# Antibody variants against a Paenibacillus carrier domain-containing protein

The starting design is an antibody Fv whose heavy chain (HC) and light chain (LC) loops sit against a largely helical face of a carrier domain-containing protein from Paenibacillus.

Target sequence: MSGEVKVADFNARFNEILQKNIELLTIDESVLQSDLETVGLNSISFVKLIVALENEFDVEFENEILIIDHFATLGHFKDGVQKLVEGQDH

Starting design: VH: EVQLVQSGAEVKKPGESLKISCKGSGYDFADSFVGWVRQMPGKGLEWMGDILPDYSYTTYSEKFKVQVTISADKSISTAYLQWSSLKASDTAMYYCARGLGLGLPDDDDSDDYWGQGTLVTVSS VL: DIVMTQTPLSLSVTPGQPASISCRSSQSLPKYFGHTLLHWYLQKPGQSPQLLIYKVSNRASGVPDRFSGSGSGTDFTLKISRVEAEDVGVYYCSQSDFRGVTFGQGTKVEIK

Predicted complex (target, then binder):
């Protein structure tokens, strides 16, 4: 089921998966402005995060998004995921 | 201590099915990738695929994706490699592995762990 | 579709002498958190493979400092400054990404 996720529903689902993978109690604006390493992601936990997101949203990430250096902040990463999820169903 | 213990050697005939196992202990099995590597007699290492048991998420090498099935049972911390119909060319040593070699290394866990290998011999 | 090519495929070394093994990728390797996931393994006779060097140049736990890795782009090198009897076996380079692992063909190192 592609392209029918509402913005609020996406945010809640993304944040829940993210909190499970970086051990944060809340996701706020300061966390979203942090780089991925600063919020506690590493190569292994990032792979687990990617797998969780692919499974939750029924999407398949391209190699470009898997190169973490493309995203300056966690917020940029979240925006990239959101575009993929929302863009699949025009 | 982290350990990966594989099932014993197998002697099979072409056309038979086979399921070999890899039991992990000393770590959070469900939350770690387990990979399978083939080594044909006198040959190098070939990655076959891996599984993240928490999600039953499998990734296969293109070469092997129609030839084998990778699965796991989290309740007994065991991963499986499975053939529905063996061929003589499946004769090889099969390793399971966890950590740096088949997963992505990180700064907190710079070690890999390999099973002892399962020799599979397929002959008429 | 990355191919990892090792040279030489076989190496016979006088004890105490240096050894050098080359690994070339068919294209530039991706980076994750600023790291190139290029690794080296040693498979000693009759044993499972074991990690030797990870992320180009980092020694795995318990690996002697006579082993070193270097390289960038598509060209990577493993060096053994003074080969010892315990270093015999087959050396493999690999690259890892989130979807798989690719090994080189292996380099067999023997003592002359």

Every structure and effect on binding described here is computed, not measured. Numbering is sequential along each chain rather than by an antibody scheme.

In the starting model, LC F33 nestles among target L41, N42, S43, F46 and I68, while LC F98 covers target F46, V47 and L66. HC F33 and HC Y57 rest on target V47 and V51, respectively, and HC D31 forms a salt bridge with target K48. Each trial makes one mutation in the parent, the best design so far.

## Trial 1

What does LC F33Y, which adds a hydroxyl to a CDR-L1 ring, do?

Result: It is predicted to diminish binding. Phenylalanine lies against target L41, F46, I68 and their neighbours, a setting that may not suit a polar hydroxyl. The variant cannot be placed reliably, so that explanation is tentative.

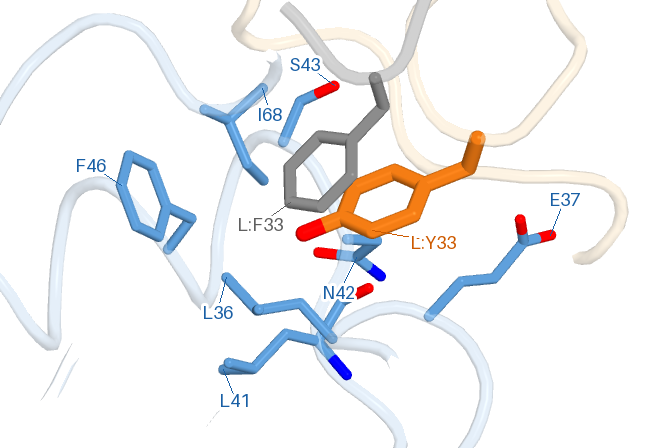
LC F33Y, with the old side chain gray, the new one orange and target residues, including L41, F46 and I68, blue. The close-ups each come from a single predicted structure, whose polar contacts are dashed; the discussion ignores those that don't recur across predictions.

## Trial 2

How does a positive charge at that position, LC F33K, fare?

Result: The variant is a far poorer predicted binder. Its pose is uncertain, but lysine probably sacrifices the ring's packing while bringing a charge toward nonpolar target side chains.

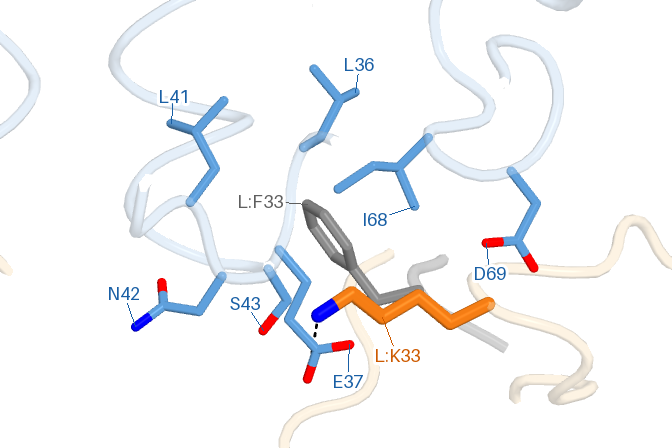
LC F33K near target E37, L41 and I68.

## Trial 3

What about a small, branched side chain, LC F33T?

Result: It underperforms the parent in silico. No dependable pose emerges, though threonine is plausibly too short to span the target surface from L41 to I68 as phenylalanine does.

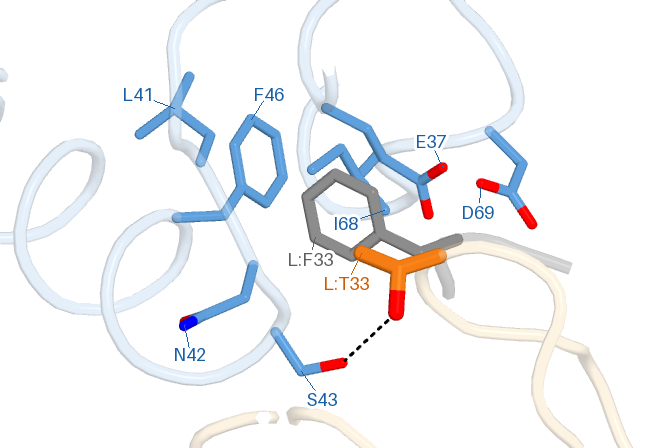
LC F33T beside target L41, F46 and I68.

## Trial 4

What follows when LC F33N replaces the ring with an amide?

Result: The mutation is predicted to be strongly deleterious. The new contacts are again unresolved. Lysine and asparagine, the most polar replacements, fare worst, suggesting that this site favors a hydrophobic group. LC F33 stays.

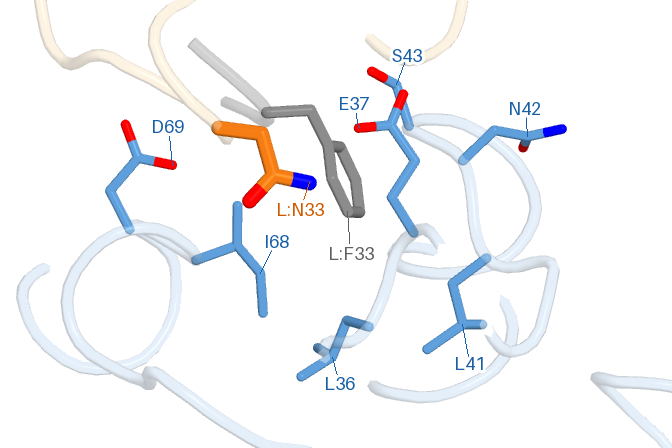
LC F33N, laid onto the parent's pose, near target L41, N42 and I68.

## Trial 5

How does enlarging a CDR-H3 side chain through HC L104F affect the design?

Result: It is predicted to be neutral. Leucine only grazes target S43, and phenylalanine only grazes target S43 and I44, so the extra bulk apparently buries little surface. The parent is kept.

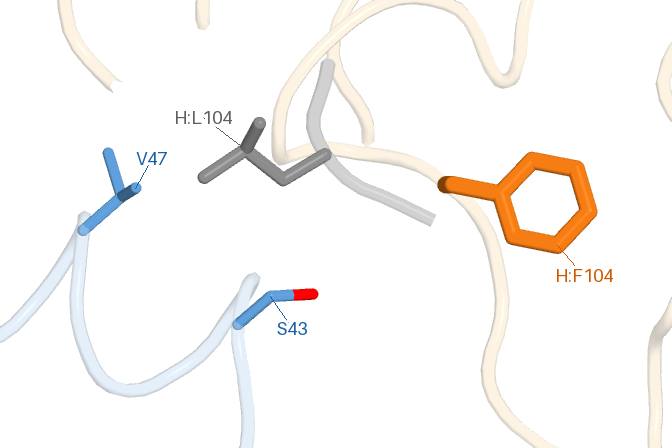
HC L104F with target S43 and V47.

## Trial 6

What happens when HC D31H removes a negative charge from CDR-H1?

Result: Predicted binding is about the same. The salt bridge to target K48 gives way to faint contact with target I44 and K48, and LC P30 comes off target I67. That salt bridge seems to add little here, perhaps because water competes for exposed charges. The mutation is not adopted.

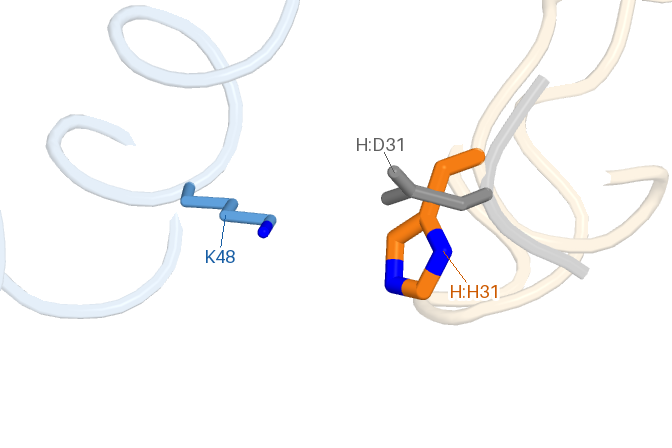
HC D31H and target K48, with the parent laid onto the new pose.

## Trial 7

What is the effect of LC Y32F, which removes a hydroxyl in CDR-L1?

Result: The variant roughly matches the parent in silico. Tyrosine rests on target L66, whereas phenylalanine meets target S43, F46 and V47, and LC P30 loses target I67. These gains and losses may cancel. Tyrosine is retained.

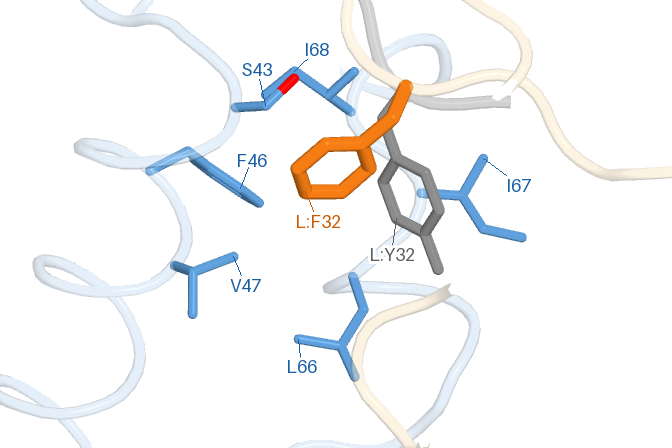
LC Y32F among target S43, F46, V47 and L66.

## Trial 8

How does the neighbouring position respond to LC K31F?

Result: This mutation is predicted to be neutral. Lysine skims target I68 and D69, and phenylalanine skims target I67 and D69, suggesting a peripheral position. Elsewhere, HC Y55 gains contact with target N55 and LC F33 with target L36, without evident benefit. The parent stands.

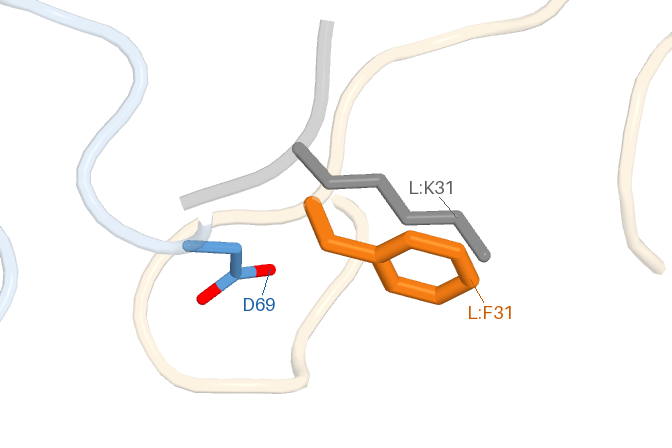
LC K31F next to target D69.

## Trial 9

What does a flexible, nonpolar chain do in LC Y32M?

Result: It gives a comparable predicted binder. Tyrosine's packing against target L66 becomes glancing contact with target S43 and I68. HC Y55 picks up target N55 while LC P30 loses target I67, possibly an even trade. The starting design remains the parent.

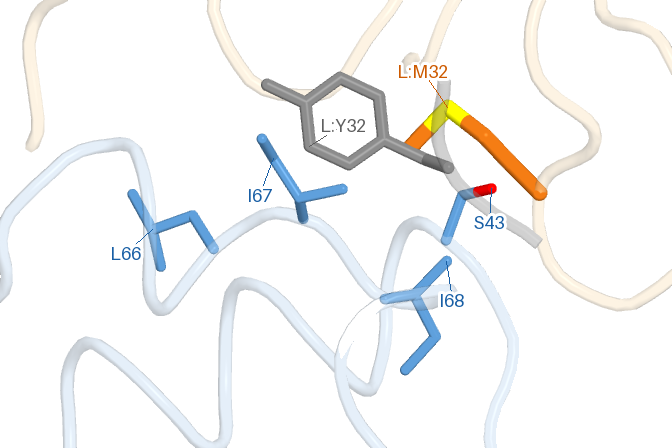
LC Y32M near target S43, L66 and I68.

## Trial 10

What comes of adding a side chain in CDR-L3 with LC G100T?

Result: It is predicted to boost binding. Neither residue holds a lasting contact with the target, although LC F33 gains target L36 and LC P30 loses target I67. The contacts do not explain the gain; threonine may steady a loop that glycine leaves flexible. This variant becomes the parent.

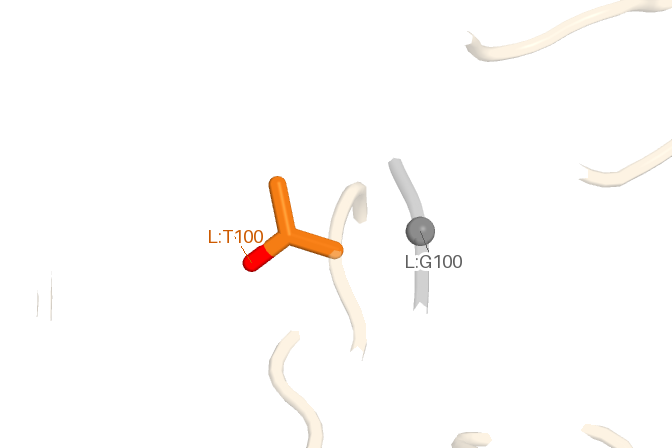
LC G100T, with no target residue close enough to be drawn.

## Trial 11

How does exchanging an acid for an aromatic ring in CDR-H3, HC D106Y, turn out?

Result: The variant is about level with the parent in silico. Aspartate hydrogen-bonds to target N42, while tyrosine merely brushes target S43, so that bond appears dispensable. The mutation is set aside.

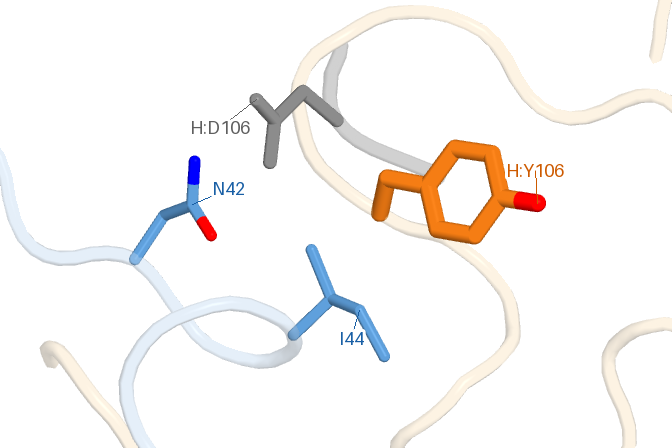
HC D106Y with target N42 and I44.

## Trial 12

What happens when LC Y32R adds a positive charge to CDR-L1?

Result: It is predicted to be neutral. In this parent, tyrosine has only marginal contact with target L66 and I68, and arginine sits just as loosely by target S43, V47 and L66. The charge can probably stay in water. The parent is unchanged.

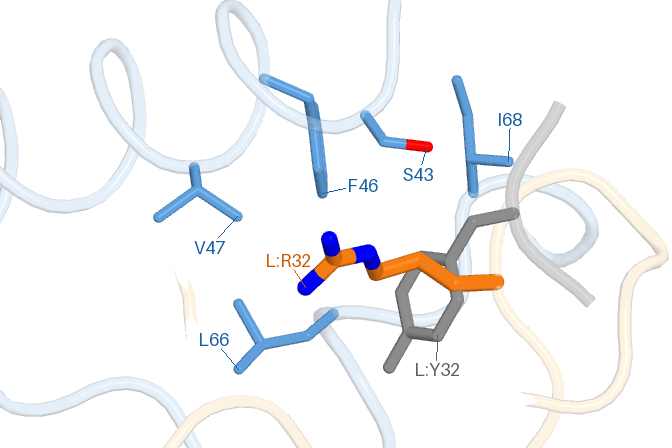
LC Y32R near target S43, V47, L66 and I68.

## Trial 13

How does a smaller, branched side chain in CDR-H2, HC Y55I, fare?

Result: It outperforms the parent in silico by a wide margin. Tyrosine lies on target V51, A52 and N55, whereas isoleucine sits against target K48 and V51. HC L52 now packs against target I44 and K48, and HC D54 against target K48. A backbone hydrogen bond between HC D31 and target K48 is lost, as is the contact of LC F33 with target L36.

The more compact residue probably lets the loop settle around the hydrocarbon stem of the target lysine, bringing its neighbours into play. HC Y55I joins LC G100T in the parent.

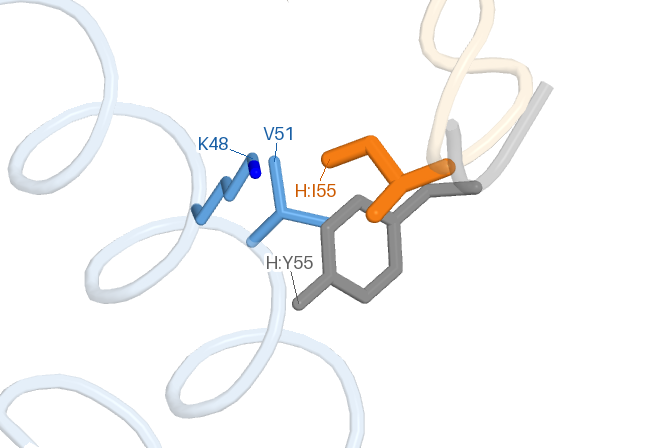
HC Y55I with target K48 and V51, the previous parent laid onto the new pose.

## Trial 14

What does a short, nonpolar residue do in CDR-L3, as in LC R99V?

Result: It is predicted to diminish binding sharply. In this parent, arginine forms a salt bridge with target E54, hydrogen-bonds to the backbone of target F61 and lies along target L66. Valine scarcely reaches target N63 and L66. Its side chain can make neither polar interaction, which likely contributes to the loss. Arginine stays.

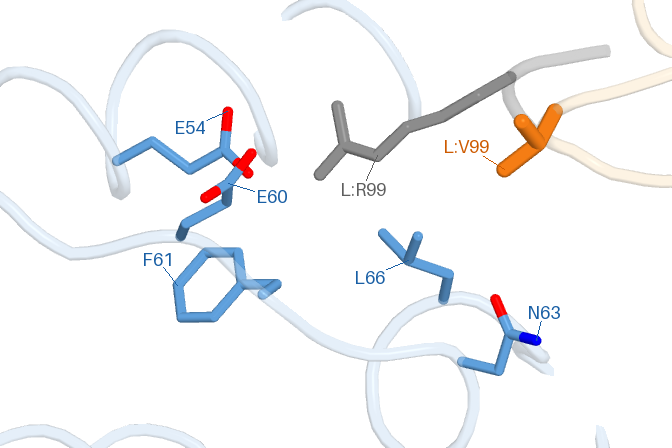
LC R99V with target E54, F61, N63 and L66.

## Trial 15

How does LC Y32F behave in the current parent?

Result: It is again predicted to be neutral. Tyrosine now leans on target I67, and phenylalanine keeps that contact while adding target I68. The hydroxyl seems to matter little, and the mutation is not carried forward.

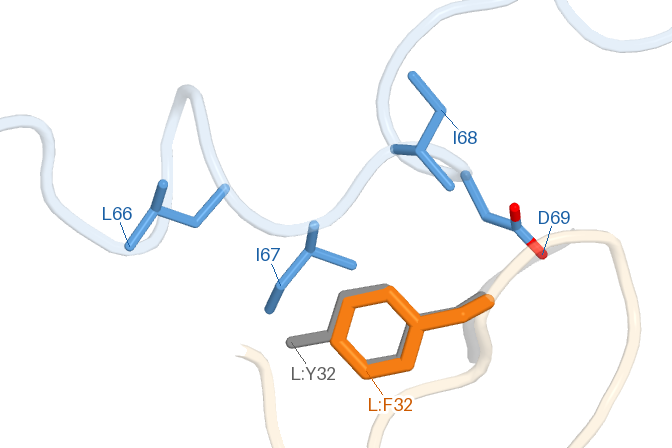
LC Y32F beside target I67 and I68.

## Trial 16

What about a small, polar residue in CDR-L3, LC R99S?

Result: The variant is a poorer predicted binder. Serine makes no persistent contact, giving up arginine's links to target E54, F61 and L66, and LC F33 also loses target S43. Both replacements point to a need for arginine's reach and charge, though the contacts do not show why serine costs less than valine. The parent is kept.

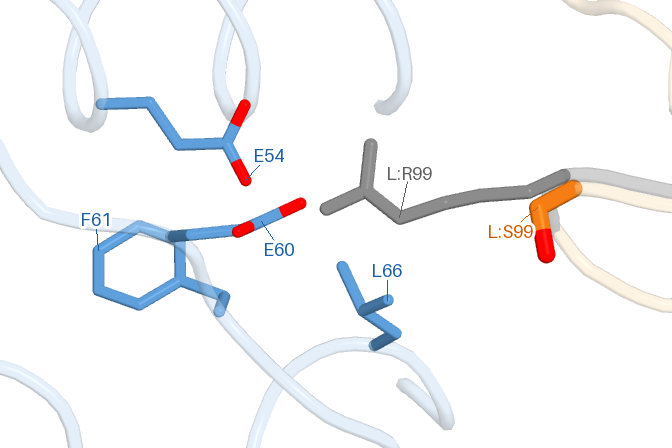
LC R99S with target E54, F61 and L66.

## Trial 17

What follows when LC Y32L swaps the ring for a branched, aliphatic side chain?

Result: It is predicted to be deleterious. Leucine packs against target S43 and I68 instead of I67, and LC K31 loses target D69. Its shape may unsettle the loop. Losing the ring is not a sufficient explanation, since methionine and arginine are tolerated in earlier parents. Tyrosine stays.

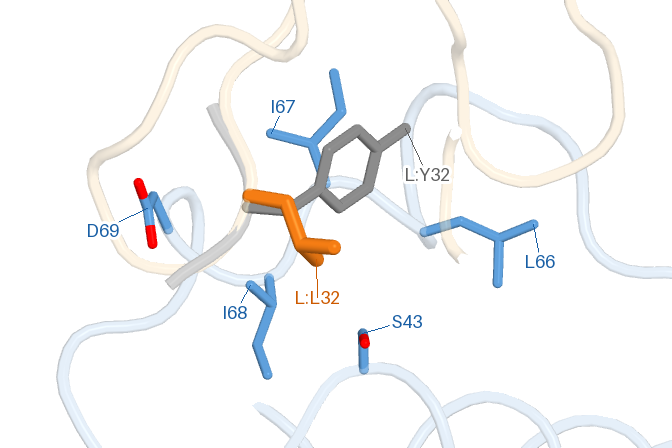
LC Y32L near target S43, I67, I68 and D69.

## The best design

The best design carries LC G100T and HC Y55I. It is a far better predicted binder than the starting design, and its interface is modelled with confidence.

Final sequence: VH: EVQLVQSGAEVKKPGESLKISCKGSGYDFADSFVGWVRQMPGKGLEWMGDILPDISYTTYSEKFKVQVTISADKSISTAYLQWSSLKASDTAMYYCARGLGLGLPDDDDSDDYWGQGTLVTVSS VL: DIVMTQTPLSLSVTPGQPASISCRSSQSLPKYFGHTLLHWYLQKPGQSPQLLIYKVSNRASGVPDRFSGSGSGTDFTLKISRVEAEDVGVYYCSQSDFRTVTFGQGTKVEIK

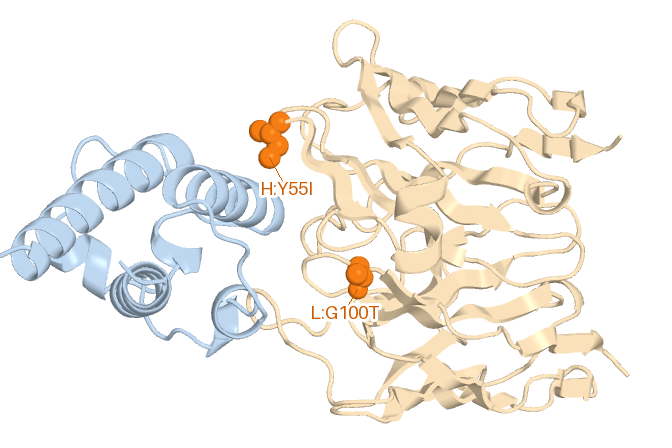
The final complex, with the target pale blue, the binder pale orange and the side chains of LC G100T and HC Y55I as orange spheres.

## What this target wants from a binder

The predictions favor hydrophobic cover over the target's nonpolar face, with complementary charges beside it. The clearest preferences are phenylalanine at LC 33, against target L41, F46 and I68, and arginine at LC 99, reaching target E54 and the backbone of target F61. At HC 55 they favor isoleucine over tyrosine, with HC L52 and HC D54 gathered around target K48. Threonine is preferred to glycine at LC 100, apparently for an indirect reason.

LC F98, HC F33, HC Y57 and HC L102 complete the modelled packing around target V47, although no trial tests them. The mutations tried at HC 31, HC 104, HC 106 and LC 31 make little difference, and LC 32 accepts several kinds of side chain.

The predictions argue against tyrosine or threonine at LC 33, and especially against lysine or asparagine there. They also disfavor leucine at LC 32 and short, uncharged residues at LC 99.